The nanobody covers a mixed patch of this target: one face of a helix, offering a leucine and a glutamate, beside strand residues that are mostly greasy and loops that carry arginines and a threonine. The target is a DUF488 domain-containing protein from Dictyobacteraceae. Every structure here is modelled, and every verdict on binding is a prediction resting on a computed interface, not a measurement.

Target sequence: MQQPGKVYALGYANPMIDQKLHEAMTDPRCLLIDIRYRPISRWRPEWRKSTLQATWGTRYIHMQPLGNINYHTPELPIQLADPTECIKELAQLLQSGTSLVLLCACKNYDTCHRRTVVNLLNKAVPNLEVIQ

Starting nanobody: QVQLQESGGGLVQAGGSLRLTCALSERPPSGYTLGWFRQPPGKEREFVASLLWAIGHTHYTDSVKGRFTISRDNAENTLYLQMNSLKTEDTAVYYCAASDTPAATTASRFDYWGQGTQVTVSS

Modelled complex:
Amino acid sequence: MQQPGKVYALGYANPMIDQKLHEAMTDPRCLLIDIRYRPISRWRPEWRKSTLQATWGTRYIHMQPLGNINYHTPELPIQLADPTECIKELAQLLQSGTSLVLLCACKNYDTCHRRTVVNLLNKAVPNLEVIQ
Amino acid sequence: QVQLQESGGGLVQAGGSLRLTCALSERPPSGYTLGWFRQPPGKEREFVASLLWAIGHTHYTDSVKGRFTISRDNAENTLYLQMNSLKTEDTAVYYCAASDTPAATTASRFDYWGQGTQVTVSS
């Protein structure tokens, strides 16, 4: 069986986030990968690292090296901190049939670093199914 | 189907060290979690440490953090538990286990178990 897991590229500013996250995490093999450089949220405490760890336990993994170091400054280009090893690790998990939620804050996929991460994963795992 | 065999248990004085070894009959698939559980005398089996095989992501129960290290050798298909600064309350039968669920820490998620190895820590 060589069916890779799926990628759910989700931002919690999406109004459908609770439904989409719940649906993805119904699969017990699915992991929640927090790709924020700083896993904080000023106005929405349910998306802070401590809350996500309490809710999802060991299925929640924060990968700071996949974070955008320019997250405070939208005029600057997206720049992932140090993605190479994290991408290799996530690709291995996907190839074993493990699905991943890539979680960030932004609503718009096309302008978010989660698209950059998905593009890198697509290079490592051909024909990857990505769900927004 | 993976089979697990523990070794390295024994008698050690408090403050000492032991290294437990778990031989796997085959390389686990990348999504598997490997773990160590223990059963103290007269108590239920409890989680000690786990490792997600593909990426080496680890979790430890609080009472062993900083003293125990879980690790693996991909080439030898082997899981280890290095136990340092042992205490009398670490006395237990230690079990190696495997789960097809990533990041598992509860015994009910583990379908494959070794026979156990006794660790006794004397004062």
């Amino acid at each position: 069986m060589q069916q890779p897991g799926k990628v759910y590229a989700l931002g919690y500013a999406n109004p459908m986030i609770d439904q989409k996250l719940h649906e993805a995490m119904t699969d017990p093999r699915c992991l929640l990968i927090d790709i924020r450089y700083r896993p904080i949220s000023r106005w929405r405490p349910e998306w802070r690292k401590s809350t996500l760890q309490a809710t999802w336990g060991t299925r929640y993994i924060h990968m700071q090296p996949l974070g955008n170091i320019n997250y405070h400054t939208p005029e600057l280009p997206i720049q992932l901190a140090d993605p190479t090893e994290c991408i290799k690790e996530l690709a291995q998990l996907l190839q074993s049939g493990t699905s991943l939620v890539l979680l960030c804050a932004c609503k718009n996929y096309d302008t978010c670093h989660r698209r950059t991460v998905v593009n890198l994963l697509n290079k490592a795992v051909p024909n990857l199914e990505v769900i927004q | 189907q993976v089979q697990l065999q523990e070794s390295g248990g024994g008698l050690v004085q408090a403050g000492g060290s032991l290294r437990l070894t778990c031989a796997l009959s085959e390389r686990p698939p990348s999504g598997y979690t490997l773990g160590w559980f223990r059963q103290p005398p007269g108590k239920e089996r409890e989680f000690v440490a786990s490792l997600l095989w593909a990426i080496g992501h680890t979790h430890y129960t609080d009472s062993v953090k900083g003293r125990f290290t879980i690790s693996r050798d991909n080439a030898e298909n082997t899981l280890y538990l290095q136990m340092n600064s042992l205490k009398t309350e670490d006395t237990a039968v230690y079990y190696c286990a495997a789960s097809d669920t990533p990041a598992a820490t509860t015994a009910s998620r583990f379908d494959y178990w070794g026979q156990g190895t006794q660790v006794t820590v004397s004062s």

Residues are numbered sequentially along each chain, not by an antibody scheme. In the starting model, the binder's second binding loop (CDR2) does the greasy work: Leu52 and Ile55 sit against target Leu93, Ile55 also meets Glu89, His57 covers Ile61, and His59 rests on Thr58. The third loop (CDR3) handles the target's loops. The backbone of Asp100 hydrogen-bonds to Arg29, Pro102 lies on Arg29 and Leu31, and Ala103 covers Thr58 and Arg59 while its backbone hydrogen-bonds to Thr58. Each mutant below is compared with the reference, meaning the best design so far.

## Mutant 1: serine 30 to glycine

Predicted affinity after serine 30 to glycine stands above that of the reference. Residue 30 is in the first binding loop (CDR1), at the edge of the target helix. Ser30 only grazes Gln92, Leu93 and Ser96; Gly30 keeps a light touch on the last two. Binder Ile55 also gains contact with Ile61. Perhaps less bulk here lets the loop settle better. This mutant becomes the reference.

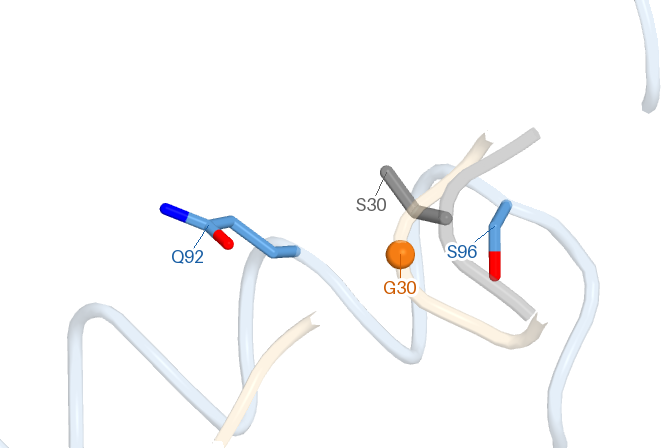
Close-up of serine 30 to glycine, with the old side chain gray, the new residue orange and target Gln92 and Ser96 blue. Each close-up shows one of several predicted models, with close polar atoms joined by dashes; some don't hold up in repeat predictions, and the text doesn't count them.

## Mutant 2: glycine 30 to lysine

The glycine 30 to lysine mutant is built from the new reference, and toward the target it is predicted to be by far the weaker binder. Gly30 makes only slight contact with Leu93 and Ser96. With Lys30, the model can't place the nanobody reliably, so there are no new contacts to read. A long, charged side chain is probably a poor fit where glycine leaves so little bulk. The reference stays.

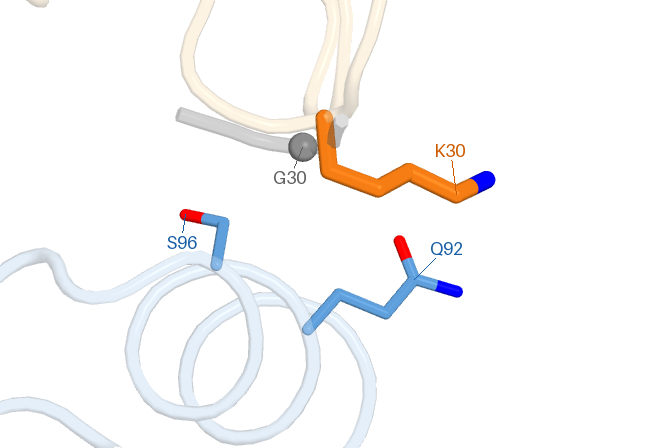
Close-up of glycine 30 to lysine, with target Gln92 and Ser96.

## Mutant 3: glycine 31 to isoleucine, isoleucine 55 to tyrosine

For the mutant combining glycine 31 to isoleucine with isoleucine 55 to tyrosine, the predicted binding affinity declines sharply. In the reference, Gly31 gives a backbone hydrogen bond to target Ser96, and Ile55 covers Ile61, Met63 and Glu89. Neither replacement has a dependable placement. Both add bulk at close contacts, which may be the trouble, but the pair can't be split into separate effects. The reference is unchanged.

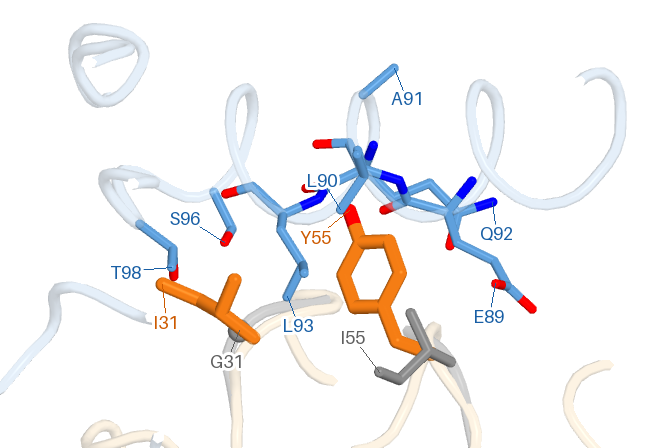
Close-up of isoleucine 55 to tyrosine and glycine 31 to isoleucine, laid onto the earlier design's pose, with target Glu89, Leu93 and Ser96 among the residues drawn.

## Mutant 4: leucine 52 to phenylalanine, threonine 101 to phenylalanine

Once leucine 52 to phenylalanine and threonine 101 to phenylalanine are both in the sequence, affinity is expected to be much lower. Leu52 sits against target Leu93, while Thr101, in CDR3, just brushes Pro28. The model loses confidence in where the binder docks. Phenylalanine is as greasy as leucine but larger, so size is a likelier problem than polarity at position 52. Either substitution could be responsible, and the reference stands.

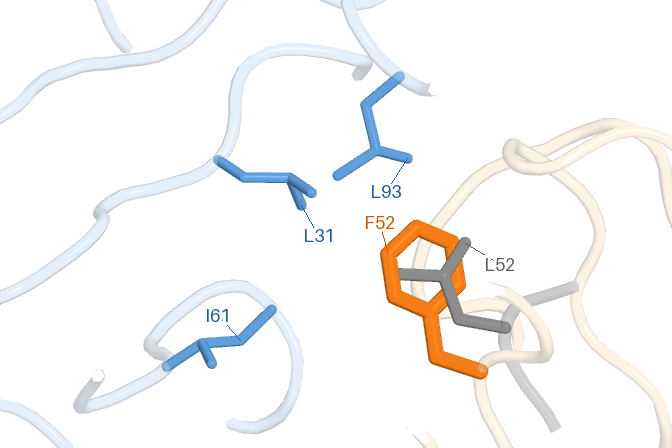
Close-up of leucine 52 to phenylalanine, with target Leu31, Ile61 and Leu93.

## Mutant 5: aspartate 100 to tryptophan, proline 102 to tyrosine

After aspartate 100 to tryptophan and proline 102 to tyrosine, the binder likely binds far more loosely, by prediction. In the reference, Asp100 holds Arg29 twice, through a backbone hydrogen bond and a salt bridge, and Pro102 covers Arg29, Leu31 and Thr98. No trustworthy arrangement replaces these contacts. Two large aromatic rings may crowd this stretch of CDR3, though the test doesn't say which matters more. The reference carries on.

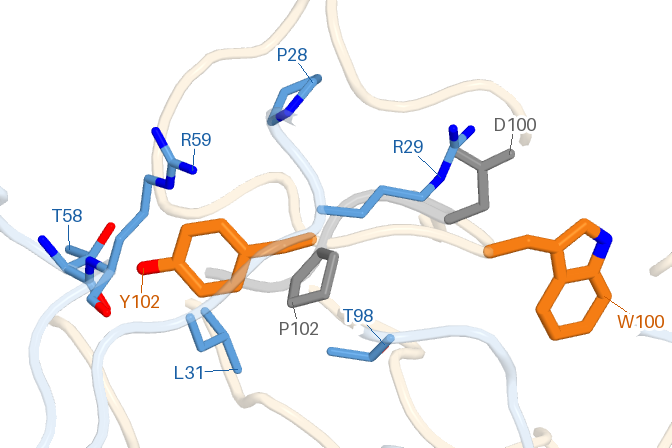
Close-up of proline 102 to tyrosine and aspartate 100 to tryptophan, laid onto the earlier design's pose, with target Arg29, Leu31 and Thr58 among the residues drawn.

## Mutant 6: leucine 52 to isoleucine, isoleucine 55 to tyrosine

Predicted affinity after leucine 52 to isoleucine and isoleucine 55 to tyrosine stands far below that of the reference. Leu52 covers target Leu93; Ile55 covers Ile61, Met63 and Glu89. Again the docking becomes uncertain. Isoleucine is about as greasy and as large as leucine, so the larger, more polar tyrosine looks like the bigger disturbance. That is only an inference, since the two arrive together. The reference is kept.

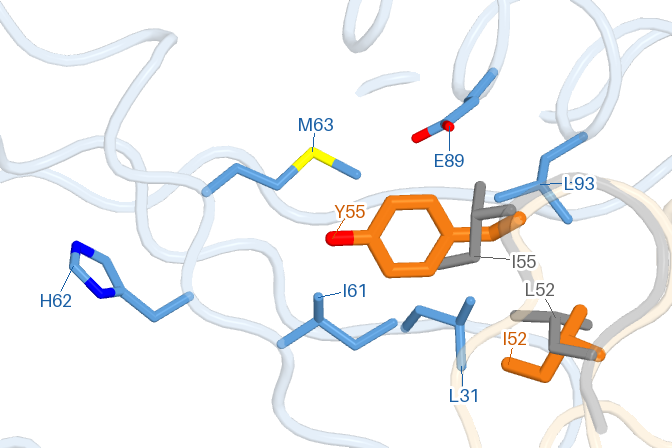
Close-up of isoleucine 55 to tyrosine and leucine 52 to isoleucine, with target Ile61, Met63, Glu89 and Leu93 among the residues drawn.

## Mutant 7: glycine 30 to alanine, aspartate 100 to isoleucine

The mutant with glycine 30 to alanine and aspartate 100 to isoleucine is built from the same reference. Toward the target, it is predicted to be neither clearly stronger nor clearly weaker. Ala30 now rests on Gln92. Ile100 gives up both the hydrogen bond and the salt bridge to Arg29, keeping only a faint touch. A small gain may be offsetting a loss, or neither change may matter much. With no clear advantage, it isn't carried forward.

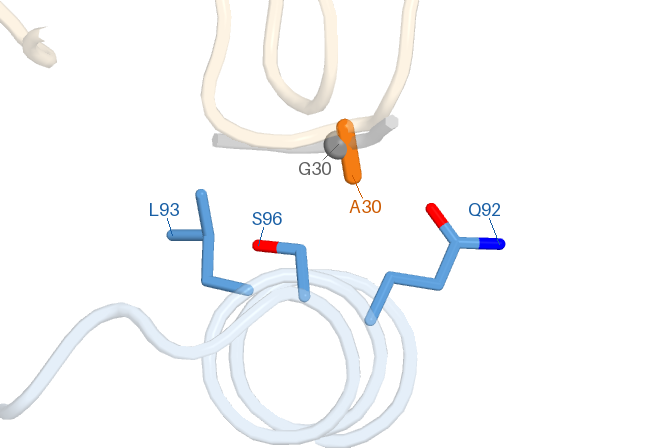
Close-up of glycine 30 to alanine, with target Gln92, Leu93 and Ser96.

## Mutant 8: histidine 57 to lysine, threonine 101 to asparagine

For the mutant with histidine 57 to lysine and threonine 101 to asparagine, the predicted binding affinity improves. The contacts don't explain why. His57 covers target Ile61, but Lys57 holds nothing steadily. Asn101 touches Pro28 lightly, as Thr101 does, and adds a light touch on Arg29, while Pro102 loses Thr98. The credit belongs to the pair, and both substitutions enter the new reference.

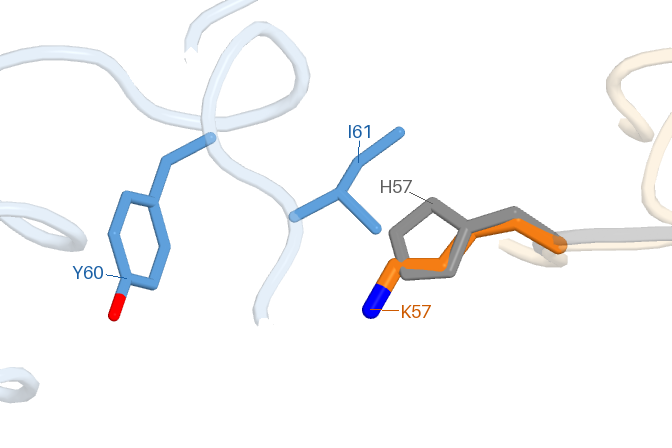
Close-up of histidine 57 to lysine, with target Tyr60 and Ile61.

## Mutant 9: isoleucine 55 to serine, asparagine 101 to tyrosine

Once isoleucine 55 to serine and asparagine 101 to tyrosine are in the sequence, affinity is predicted to be much lower. Ile55 covers Ile61 and Glu89 in the current reference, and Asn101 lightly meets Pro28 and Arg29. Neither new residue is placed with confidence. Serine is small and polar, so it probably can't replace the greasy cover on Ile61, but tyrosine may also contribute. The reference remains.

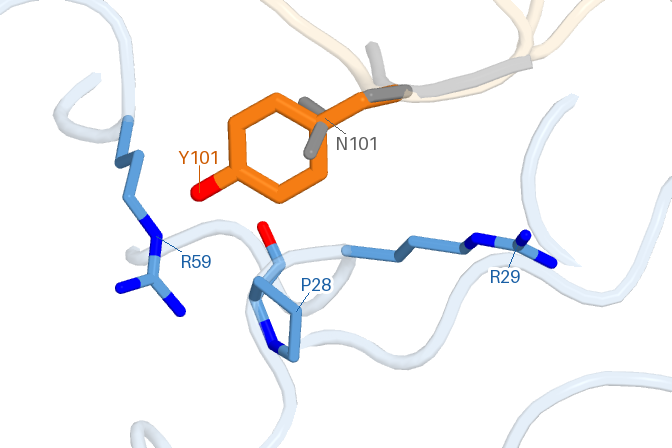
Close-up of asparagine 101 to tyrosine, laid onto the earlier design's pose, with target Pro28, Arg29 and Arg59.

## Mutant 10: glycine 30 to glutamine, threonine 105 to serine

After glycine 30 to glutamine and threonine 105 to serine, the binder likely binds much more loosely, according to the model. Yet the local contacts look healthy: Gln30 rests on target Gln92, where Gly30 only grazes the helix, and Ser105 keeps the light touch on Thr58 that Thr105 has. Nothing in these contacts accounts for the drop. It is a useful reminder that more contact needn't mean a better prediction. The reference holds.

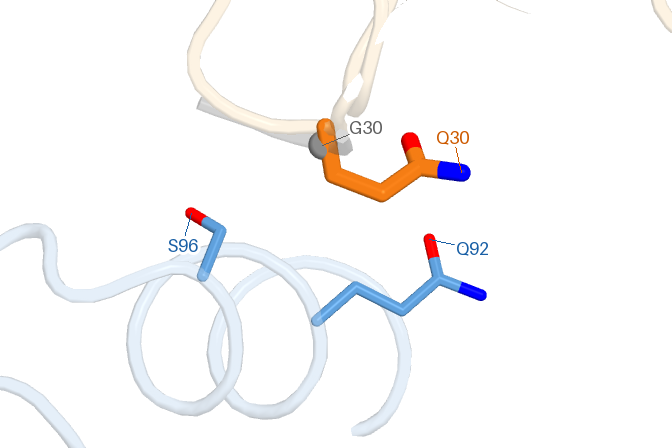
Close-up of glycine 30 to glutamine, with target Gln92 and Ser96.

## Mutant 11: leucine 52 to lysine, proline 102 to tryptophan

Predicted affinity after leucine 52 to lysine and proline 102 to tryptophan stands far below that of the reference. Here the binder docks differently. Lys52 leaves Leu93 and forms a salt bridge with Glu89, as opposite charges readily do. Trp102 leaves Arg29 and Leu31 for Ile61, Met63 and Glu89, with a hydrogen bond to Glu89. These attractive new contacts apparently don't repay what the old pose provides. The reference is unchanged.

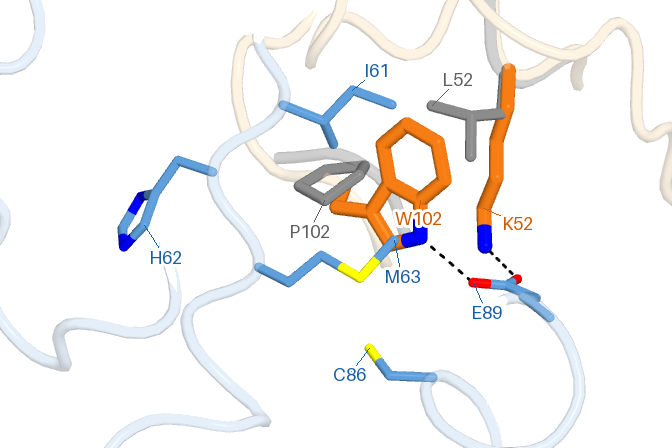
Close-up of proline 102 to tryptophan and leucine 52 to lysine, with the old binder laid onto the new pose and target Ile61, Met63 and Glu89 among the residues drawn.

## Mutant 12: glycine 31 to asparagine, isoleucine 55 to threonine

The mutant with glycine 31 to asparagine and isoleucine 55 to threonine is built from the reference, and toward the target it is predicted to be much the weaker binder. Gly31 supplies the backbone hydrogen bond to Ser96, and Ile55 covers Ile61 and Glu89. The model finds no reliable docking for the pair. Threonine is more polar than isoleucine, which may weaken the greasy contact, but asparagine 31 is an equally open suspect. The reference stays.

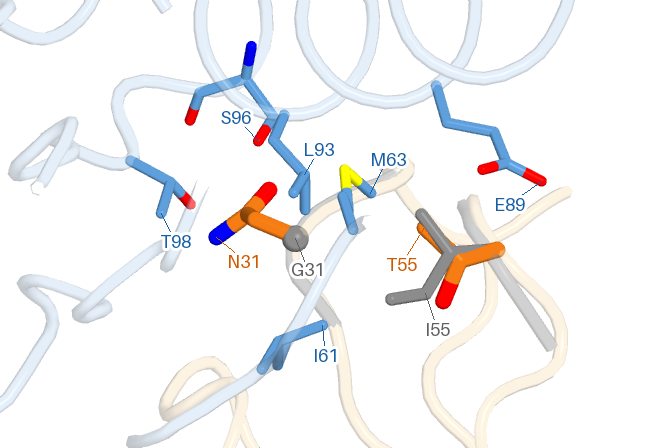
Close-up of glycine 31 to asparagine and isoleucine 55 to threonine, laid onto the earlier design's pose, with target Ile61, Glu89, Leu93 and Ser96 among the residues drawn.

## Mutant 13: alanine 54 to lysine, alanine 103 to leucine

For the mutant with alanine 54 to lysine and alanine 103 to leucine, the predicted binding affinity declines steeply. Ala54 sits against target Leu93. Ala103 covers Thr58 and Arg59 and gives a backbone hydrogen bond to Thr58. Both small residues become larger, and the docking is no longer dependable. Added bulk may be the common fault, though this mutant can't show which position is at fault. The reference is retained.

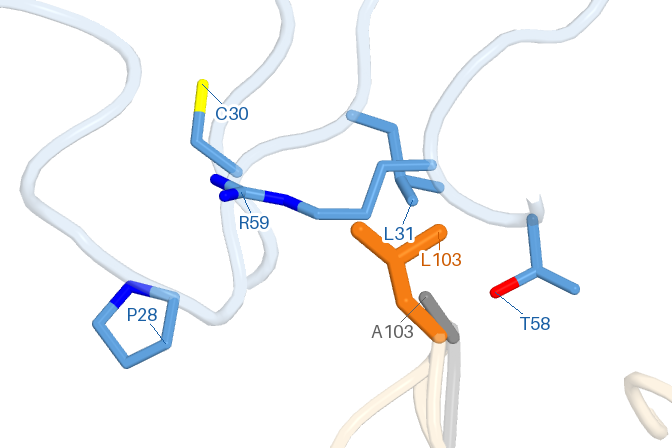
Close-up of alanine 103 to leucine, laid onto the earlier design's pose, with target Leu31, Thr58 and Arg59 among the residues drawn.

## Mutant 14: isoleucine 55 to valine, arginine 109 to aspartate

Once isoleucine 55 to valine and arginine 109 to aspartate are in the sequence, affinity is predicted to be higher. Val55 trades Ile61 and Glu89 for Met63 and Leu93, and neighboring Ala54 gains Gln92. Valine stays greasy but is slightly smaller, which may let CDR2 sit better on the helix. Residue 109 has no steady target contact before or after, so its part is unclear. Both substitutions join the new reference.

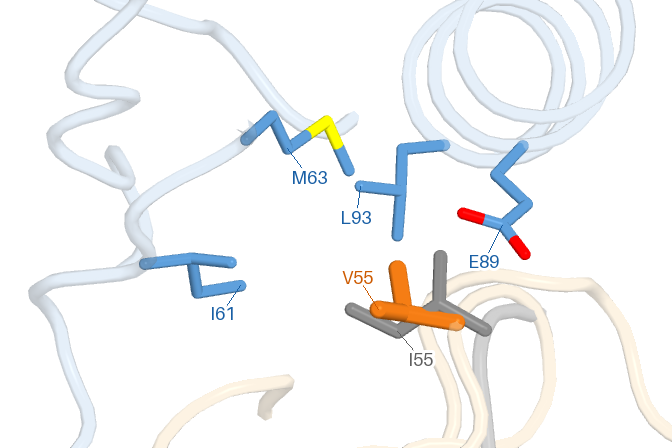
Close-up of isoleucine 55 to valine, with target Ile61, Met63, Glu89 and Leu93.

## Mutant 15: alanine 54 to lysine

After alanine 54 to lysine alone, the binder likely binds far more loosely, by prediction. Ala54 now rests on both Gln92 and Leu93, and with Lys54 the model has no dependable docking. A long, charged side chain probably suits this snug, partly greasy spot badly. With no partner, the substitution itself carries the blame. It could therefore account for mutant 13 as well, leaving leucine 103 unjudged. The reference stays.

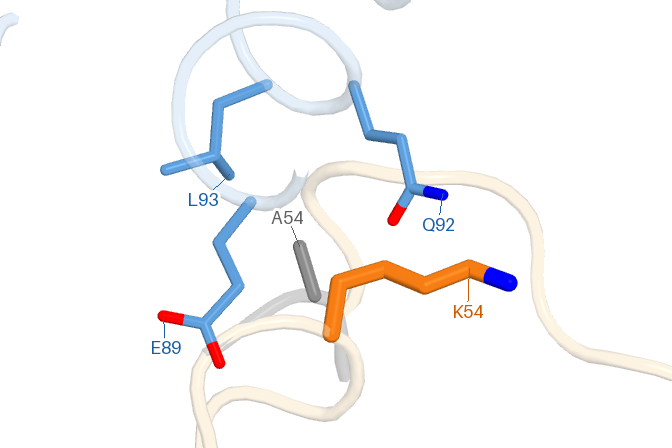
Close-up of alanine 54 to lysine, with target Glu89, Gln92 and Leu93.

## Mutant 16: glycine 31 to serine, leucine 52 to glycine

Predicted affinity after glycine 31 to serine and leucine 52 to glycine stands far below that of the reference. Gly31 provides the backbone hydrogen bond to Ser96, and Leu52 covers Leu93. Glycine 52 has no side chain to offer that leucine, a likely reason for the loss, though serine 31 may add to it. The docking is again unreliable, and the reference is unchanged.

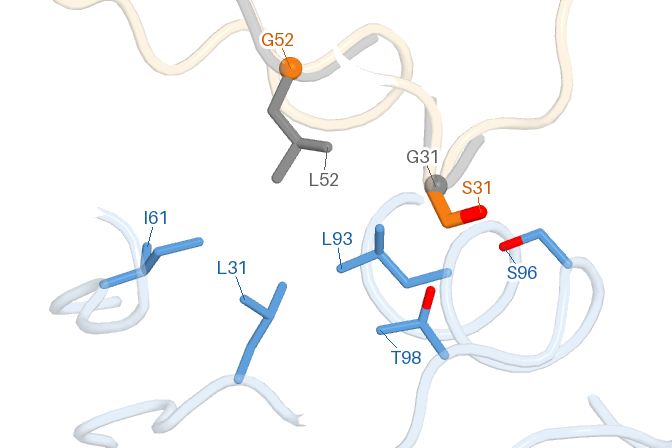
Close-up of glycine 31 to serine and leucine 52 to glycine, laid onto the earlier design's pose, with target Leu31, Ile61, Leu93 and Ser96 among the residues drawn.

## The overall best

The best design is mutant 14, which carries glycine 30, valine 55, lysine 57, asparagine 101 and aspartate 109. It is predicted to bind far better than the starting nanobody, with moderate confidence in the modelled interface.

Final sequence: QVQLQESGGGLVQAGGSLRLTCALSERPPGGYTLGWFRQPPGKEREFVASLLWAVGKTHYTDSVKGRFTISRDNAENTLYLQMNSLKTEDTAVYYCAASDNPAATTASDFDYWGQGTQVTVSS

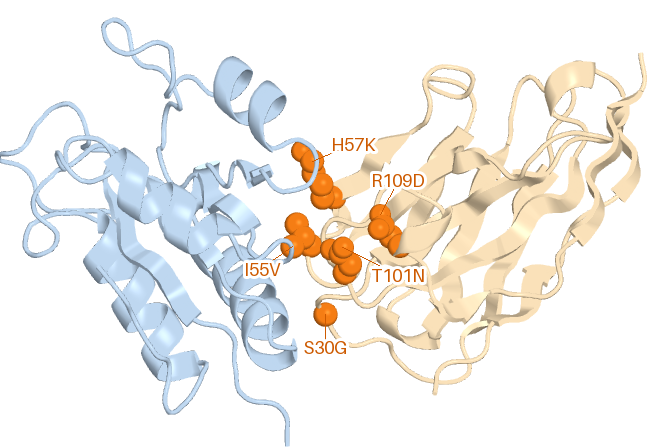
The whole final complex, with the target pale blue, the binder pale orange and the side chains that differ from the start shown as orange spheres.

## What this target wants from a binder

The predictions favor a compact, greasy CDR2 against the helix. Leucine 52 covers Leu93, and all four replacements tried (phenylalanine, isoleucine, lysine and glycine) lose, though always with a partner. Position 55 favors a modest greasy side chain: valine does best, while tyrosine, serine and threonine all sit in losing pairs. Position 54 should stay small, since lysine fails there on its own.

In CDR1, keep residue 30 small. Glycine beats serine and lysine in single substitutions, alanine is tolerated in a pair, and glutamine appears in a losing one. Glycine 31 is best left alone: its backbone reaches Ser96, and isoleucine, asparagine and serine all lose in combination.

In CDR3, aspartate 100 forms a salt bridge with Arg29 in the final model, but the level result with isoleucine suggests this isn't strictly essential. Asparagine 101 suits the spot beside Arg29, while phenylalanine and tyrosine there belong to losing pairs. Proline 102 covers Arg29 and Leu31, and bulky aromatic replacements fare badly in pairs. Alanine 103 keeps its place over Thr58 and Arg59, although leucine there never gets a fair test. Histidine 59, resting on Thr58, is never varied.

Above all, avoid long charged side chains at positions 30 and 54, and be wary of large aromatics in the contact loops. A new salt bridge or extra contact isn't enough if the rest of the docking is lost.